Researcher: The target is sporulation protein YqfC from Eubacteriales, or possibly one domain of it: MAIKAARAVELPIDFVAGMVHLDFSGNREVVVEGCRGVLEYDENIVCIDTGKMKVRFLGRDLAIRNYIDKSITVSGFINSVEFLT

The starting design is an antibody Fv: VH: EVQLVESGGGLVQPGGSLRLSCEASEITSLPHMDNWVRQAPGKGLEWVSIIDFDGSTNYADSVKGRFTISRDNSKNTMYLQMNSLRAEDTAVYYCARKGLFQPIAFWGQGTLVTVSS VL: QSVLTQPPSVSAAPGQKVTISCSGSSSNIGRYDVSWYQQLPGTAPKLLIYDNDERPSGIPDRFSGSKSGTSATLGITGLQTGDEADYYCGTYDSSLNGWVFGGGTKLTVL

Here is the predicted structure of the unmutated complex.
């Protein structure tokens, strides 16, 4: 079994071996859980490494607002989301 | 690969001040955090301070109120202003960089600060 | 005293295996991924292991890491004299809102 040790009990997503979770508020904000790092970053592109896949947001006025406990909040006008392997 | 170079170390008396600089070899748009980590002679690594991607700062309790970290992105340089220096601040000071949710991975060569009467 | 506890020294002969322990708490190792650093004499620390068990490019597979509960372990097999160094574990600590390191372990290859 290659599952890493469980994190805090309040994070049940941790039981799903590295599953990425996206929580959108319309097209103006997304909370990304399961982040390992940021691969591209400017006002038009935010690309996030989640281990199994990369998640690329395209749009305008994009910015990272919060980043804690493998969770990133991206704000701005999100036009598209790409899932890259 | 980014290279980090510290400067500004030297000999200073207790109660004195010193400003360290850390220059990065290249500019990046990627989110990063810059840190100071120190190592007293013959001792282990001690985290000192961070300046976060958004410009917010934090400090080890041992230096709060005496040290101030800052950054000038136009010069690709980070600073540590050290005031009210004490003998226990004697150490090699490293600047070190990490990305979001990544470890401290890039280290400079260090600069020696000696606080002695 | 360091927030993370490591043995002060370990030793073994060339070709043998050692492990280096790192003991923490729920506010650090129990929550956050662990990194290991190698510091050769007179040099800056170098990242050896990250995310508990991942190796950066250029680190040989005889270096390994693991984490269980509030403890982490660095493993080194096939010991070489060039492995003599100080080894540090490091991670984030939520109660201190900052990074913490172990006190370091001096590896001697006899």

How does it sit on the target?

Modeller: The structures and binding effects here all come from prediction rather than measurement. Numbering is sequential along each chain, and antibody residues are marked heavy or light.

The site is mostly strands. In CDR-H1, heavy S29 hydrogen-bonds to the backbone of target Y41, heavy L30 lies against target L39 and E40, and heavy P31 against target V38 and Y41. Heavy M33, D52, F53, D54 and L100 gather around target Y67. From CDR-H3, heavy F101 contacts target C35, R36, Y67, I68, K70, S71 and I72. Light D33 and D51 form salt bridges with target K70 and R36, respectively.

Researcher: What does heavy S to L at position 29 do?

Modeller: Predicted binding is reduced, so the starting design remains the baseline. Leucine has no hydroxyl to offer the backbone of target Y41, which may explain the loss, although its own placement is uncertain.

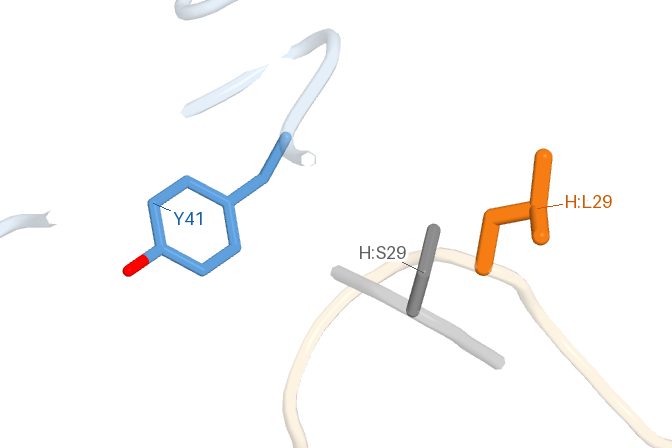
Heavy S to L at position 29 is overlaid on the earlier pose near target Y41, with the old side chain gray, the new one orange and the target blue. Throughout, dashed lines are the polar contacts of just the one model drawn; the text goes by what most predictions agree on, which may be fewer bonds.

Researcher: And heavy M to F at position 33?

Modeller: This substitution is predicted to be advantageous and enters the baseline. Both side chains contact target Y67, but a rigid aromatic ring plausibly fits the tyrosine better than flexible methionine. Changes elsewhere may contribute: heavy D54 gains a hydrogen bond to target Y67, and heavy Q102 gains one to the backbone of target R36, while heavy D52 loses its packing against the tyrosine.

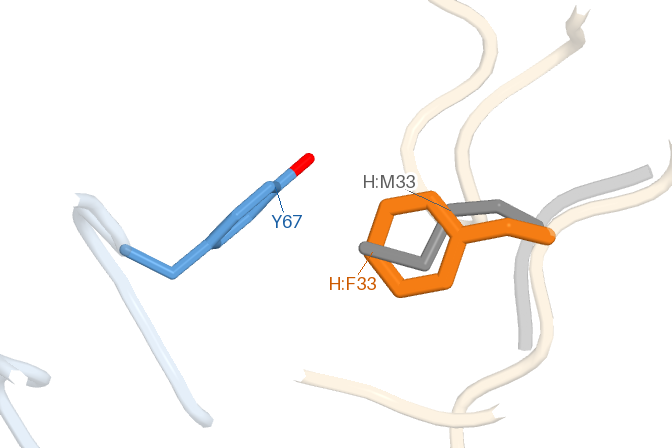
Heavy M to F at position 33 is shown beside target Y67.

Researcher: What about heavy P to L at position 31 with light R to N at position 31?

Modeller: The pair is predicted to be very damaging and is dropped. In the baseline, heavy P31 rests against target V38 and Y41, and light R31 forms a salt bridge with target D69. The candidate cannot be placed reliably. Losing proline's rigidity or arginine's charge could each be responsible.

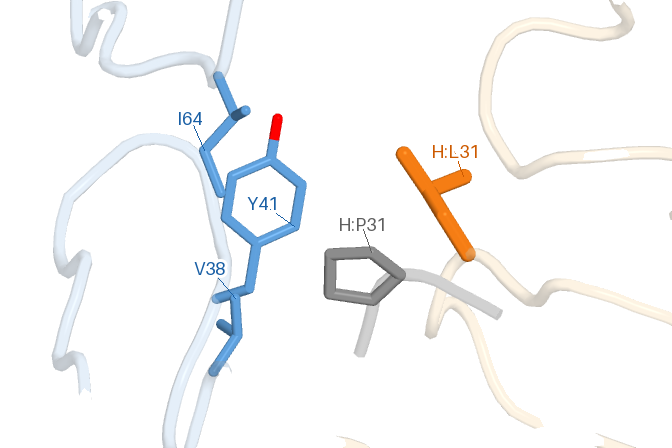
Heavy P to L at position 31 is overlaid on the earlier pose with target V38, Y41 and I64.

Researcher: How do heavy D to H at position 52 and S to K at position 56 fare?

Modeller: Predicted affinity increases, and both are carried forward. Heavy D52 only grazes target Y67, whereas histidine lies against it and hydrogen-bonds to it. Heavy S56 has no lasting contact, and lysine just brushes target R65 and Y67. A polar ring suits a tyrosine partner, so histidine seems the likelier contributor, but the candidate does not separate the two.

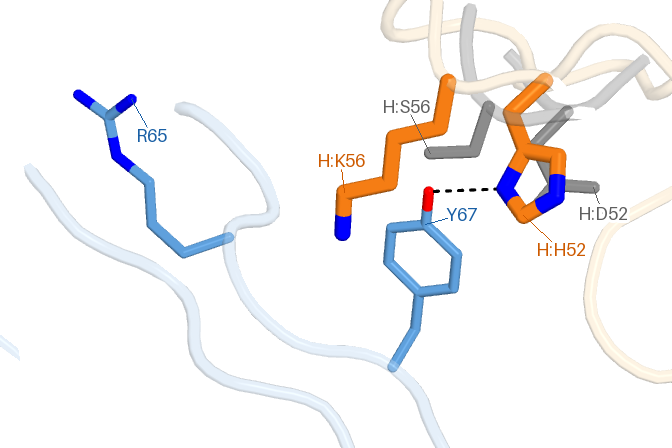
Heavy D to H at position 52 and S to K at position 56 appear with target R65 and Y67.

Researcher: Suppose the heavy chain takes L to G at position 30, F to Y at 53, D to S at 54 and F to S at 101.

Modeller: Predicted binding is sharply reduced, and the baseline stands. There, heavy L30 contacts target V38, L39 and E40, heavy F53 meets target Y41, I64 and Y67, and heavy D54 hydrogen-bonds to that last tyrosine. The new contacts are uncertain. Shrinking heavy L30 and the broadly engaged F101 probably removes nonpolar packing, though no single substitution can be blamed.

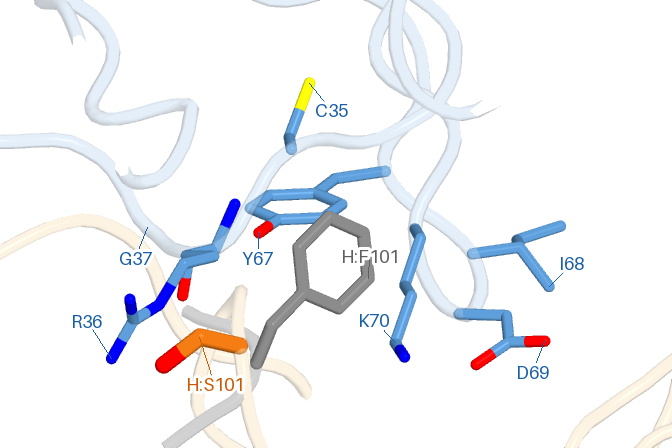
Heavy F to S at position 101 is shown with target C35 to G37 and Y67 to K70.

Researcher: What happens with heavy L to V at position 30, K to R at 98 and A to E at 105, plus light W to M at position 99?

Modeller: Together they are predicted to stabilize the complex, and this candidate becomes the baseline. Heavy V30 only skims target V38 through Y41, a lighter touch than leucine's. The other three positions make no consistent target contact before or after, so the contacts do not explain the gain.

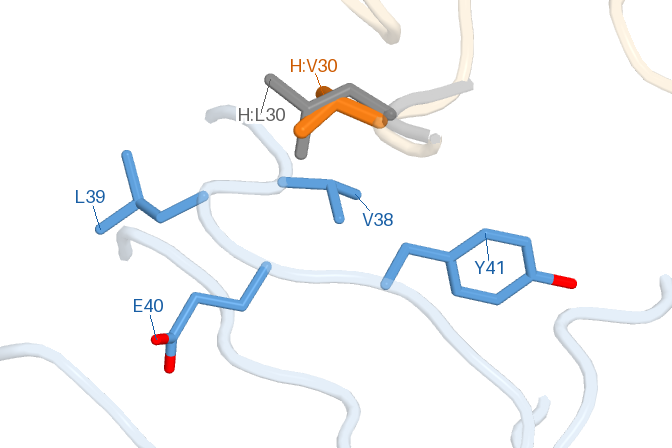
Heavy L to V at position 30 appears beside target V38, L39, E40 and Y41.

Researcher: And heavy F to L at position 33 and L to F at 100, with light R to W at position 31 and D to Q at 33?

Modeller: Predicted affinity decreases greatly, so none is kept. In the baseline, heavy F33 contacts target Y67, and heavy L100 contacts target V38 and Y67. No dependable arrangement emerges for the candidate. Its neutral light-chain replacements cannot form the salt bridges to target D69 and K70, and the reshaped heavy side chains may also fit poorly.

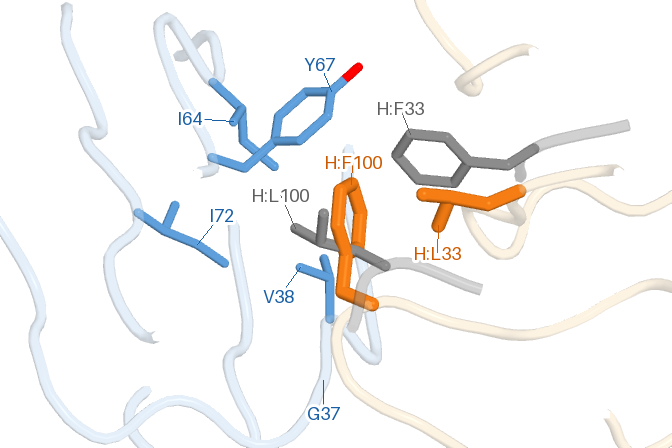
Heavy L to F at position 100 and F to L at position 33 are shown with target G37, V38, I64, Y67 and I72.

Researcher: What of heavy F to A at position 33 with F to Y at position 101?

Modeller: That is predicted to be very harmful and is discarded. Alanine removes the ring lying against target Y67, while tyrosine adds a hydroxyl where heavy F101 meets nonpolar residues such as target I68 and I72. Either could hurt, but the new geometry is unresolved.

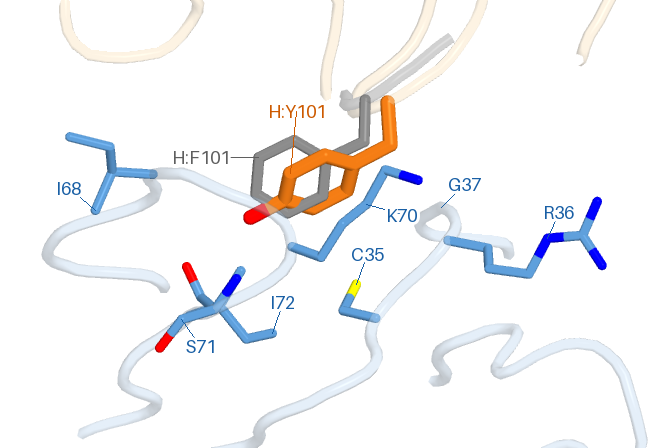
Heavy F to Y at position 101 is overlaid on the earlier pose near target C35 to G37, I68 and K70 to I72.

Researcher: Take heavy F to W at position 101, with light R to H at position 31, Y to L at 32 and D to L at 33.

Modeller: These are predicted to destabilize the complex severely, leaving the baseline in place. Light Y32 has only a glancing contact with target D69, but its neighbours supply the salt bridges to target D69 and K70. Without a trustworthy pose, I can only infer that those charges are missed or that tryptophan is too bulky for the phenylalanine's space.

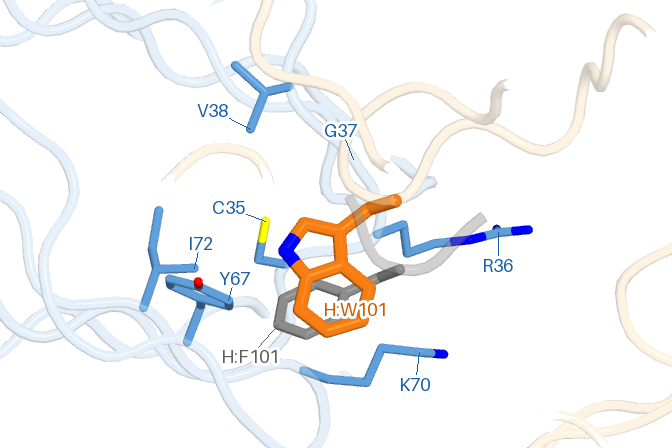
Heavy F to W at position 101 is overlaid on the earlier pose with target C35 to V38, Y67, K70 and I72.

Researcher: How about heavy F to Q at position 53, D to T at 54 and Q to R at 102, plus light Y to S at position 32?

Modeller: Predicted binding is greatly reduced, and the candidate is set aside. It replaces the heavy F53 ring, the hydrogen-bonding heavy D54 and Q102, and the marginal light Y32. Where the replacements sit is unclear. Lost packing around target Y41, I64 and Y67 is one possible cause, and a positive charge near target R36 is another.

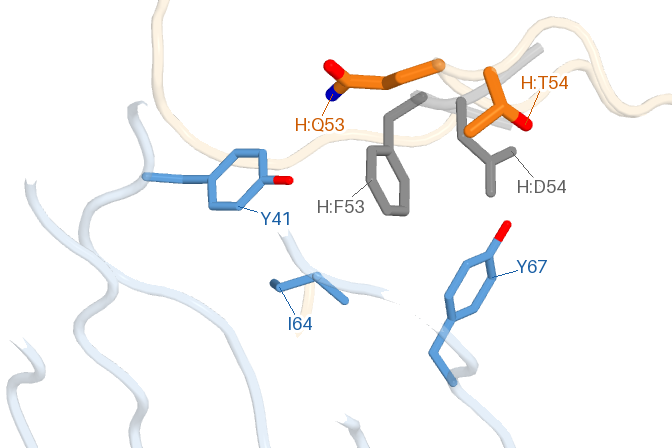
Heavy D to T at position 54 and F to Q at position 53 are overlaid on the earlier pose beside target Y41, I64 and Y67.

Researcher: What follows from heavy H to Y at position 32, F to M at 33, H to Y at 52 and Q to R at 102?

Modeller: The set is predicted to be highly damaging and is not adopted. Heavy M33 loses steady contact with target Y67, and heavy Y52 only grazes it, without histidine's hydrogen bond. Heavy R102 rests against target G37 instead of bonding to the backbone of target R36. Heavy position 32 stays unengaged. Heavy F101 gains contact with target R36 and D69, but apparently this cannot offset the losses.

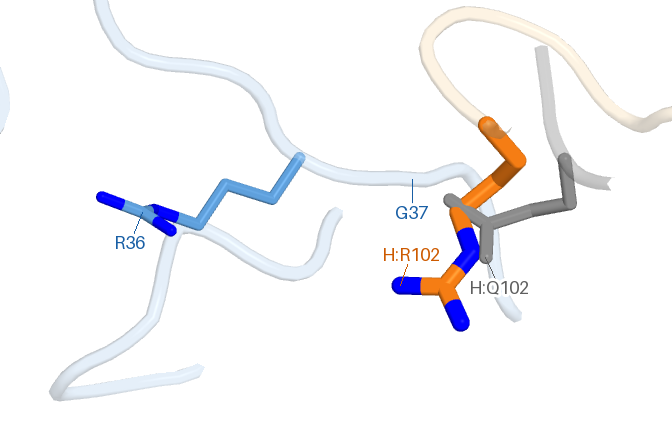
Heavy Q to R at position 102 appears with target R36 and G37.

Researcher: And heavy F to M at position 33 with Q to D at position 102?

Modeller: Predicted affinity decreases steeply, so the baseline holds. Methionine reverses the earlier favorable substitution beside target Y67. Aspartate might seem suited to target R36, but glutamine's hydrogen bond goes to the backbone, which a shorter side chain may not reach. The candidate's placement is too uncertain to confirm this.

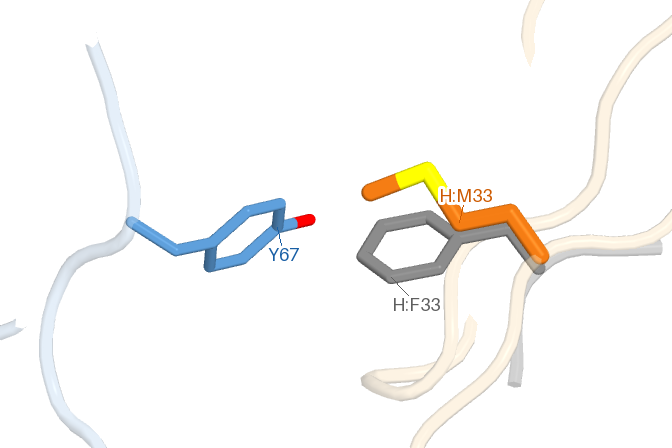
Heavy F to M at position 33 is shown next to target Y67.

Researcher: Consider heavy S to A at position 29, L to K at 100 and F to H at 101, with light R to Y at position 31.

Modeller: This combination is predicted to be severely harmful and is dropped. It removes the hydroxyl near target Y41 and the charge paired with target D69. It also puts charged or polar groups where heavy L100 and F101 cover target V38, Y67 and I72. All are plausible costs, though the new contacts cannot be assigned.

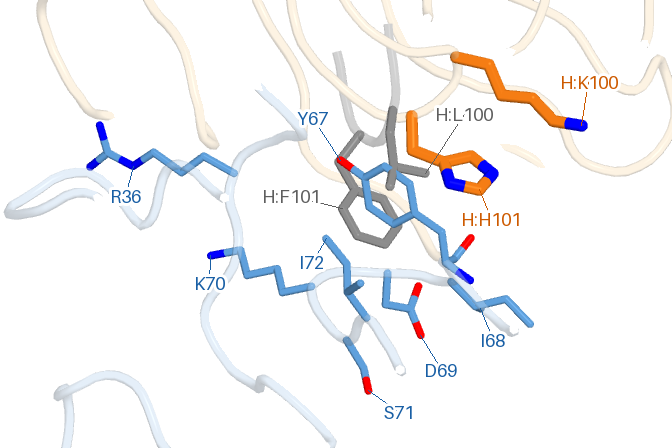
Heavy F to H at position 101 and L to K at position 100 appear with target R36 and Y67 to I72.

Researcher: What about heavy L to Q at position 100 and F to Y at 101, with light Y to H at position 32 and D to T at 33?

Modeller: They are predicted to destabilize the complex strongly, and none carries forward. The pose is unreliable, but the nonpolar CDR-H3 pair facing target Y67 becomes more polar, and threonine cannot form the salt bridge to target K70. Both candidates with heavy Y101 fare poorly, although neither isolates it.

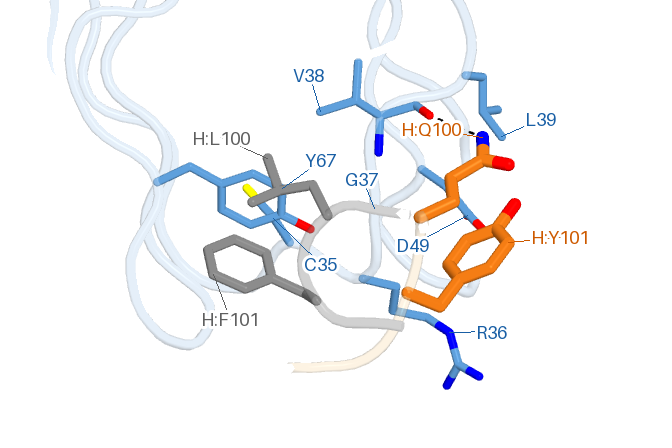
Heavy F to Y at position 101 and L to Q at position 100 are shown with target C35 to L39, D49 and Y67.

Researcher: And heavy S to N at position 29, F to I at 33, F to L at 53 and L to S at 100?

Modeller: Predicted binding is much reduced, so the baseline stays. Heavy F33, F53 and L100 all contact target Y67, and smaller side chains probably leave it less enclosed. Asparagine may also disturb the bond to target Y41. With no settled pose, these remain inferences.

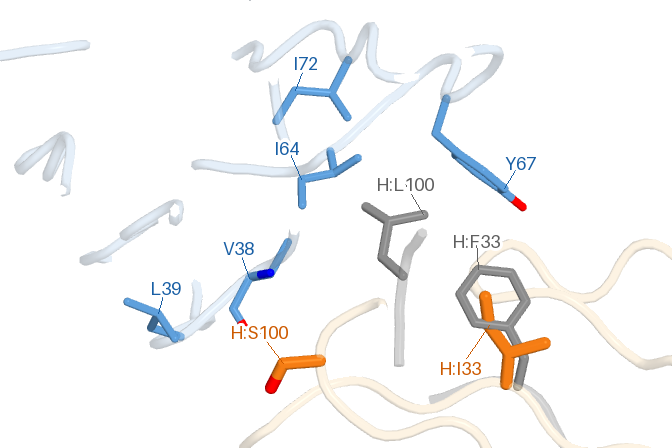
Heavy L to S at position 100 and F to I at position 33 are overlaid on the earlier pose with target V38, L39, I64, Y67 and I72.

Researcher: What does heavy P to W at position 31 do?

Modeller: On its own it is predicted to be very damaging, and proline stays. Its compact ring fits against target V38 and Y41, while tryptophan cannot be positioned with confidence. Crowding or a less constrained loop could explain this, and would also fit the candidate with leucine here.

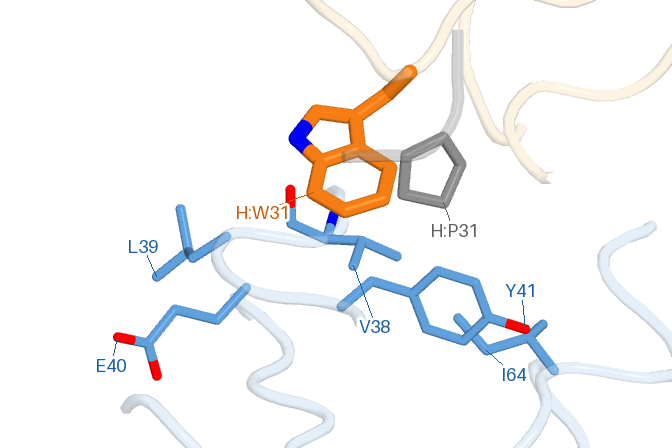
Heavy P to W at position 31 appears with target V38 to Y41 and I64.

Researcher: Which design comes out best overall?

Modeller: The one carrying heavy V30, F33, H52, K56, R98 and E105, with light M99. Its predicted binding is greatly improved over the start, and its interface is modelled with confidence. The sequence is: VH: EVQLVESGGGLVQPGGSLRLSCEASEITSVPHFDNWVRQAPGKGLEWVSIIHFDGKTNYADSVKGRFTISRDNSKNTMYLQMNSLRAEDTAVYYCARRGLFQPIEFWGQGTLVTVSS VL: QSVLTQPPSVSAAPGQKVTISCSGSSSNIGRYDVSWYQQLPGTAPKLLIYDNDERPSGIPDRFSGSKSGTSATLGITGLQTGDEADYYCGTYDSSLNGMVFGGGTKLTVL

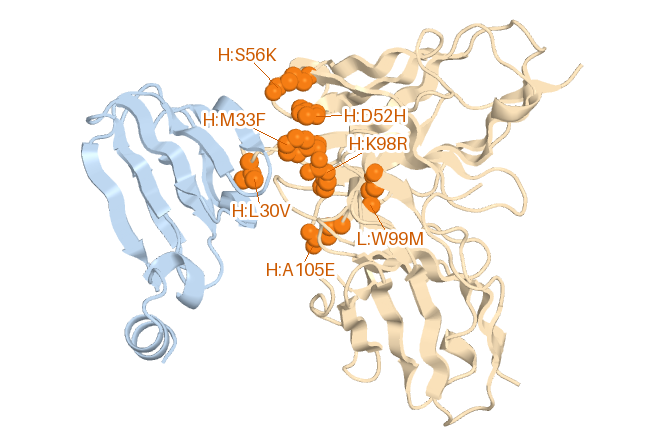
The whole final complex shows the target in pale blue and the antibody in pale orange, with side chains that differ from the start as orange spheres.

Researcher: So what does this target want from a binder?

Modeller: The predictions favor surrounding target Y67 with aromatic rings at heavy 33 and 53, a hydrogen-bonding histidine at heavy 52 and aspartate at heavy 54. Nonpolar heavy L100 and F101 extend that cover across the neighbouring strands. They also favor compact heavy P31, with heavy S29 and Q102 bonding to the backbone of target Y41 and R36. Light R31, D33 and D51 supply charges complementary to target D69, K70 and R36.

The predictions disfavor leucine at heavy 29, bulk at heavy 31 and loss of the ring at heavy 33, each with support from a single substitution. Less directly, the combined substitutions argue against resizing heavy 100 or 101, making either more polar, placing a charge at heavy 102, or removing the light chain's salt bridges.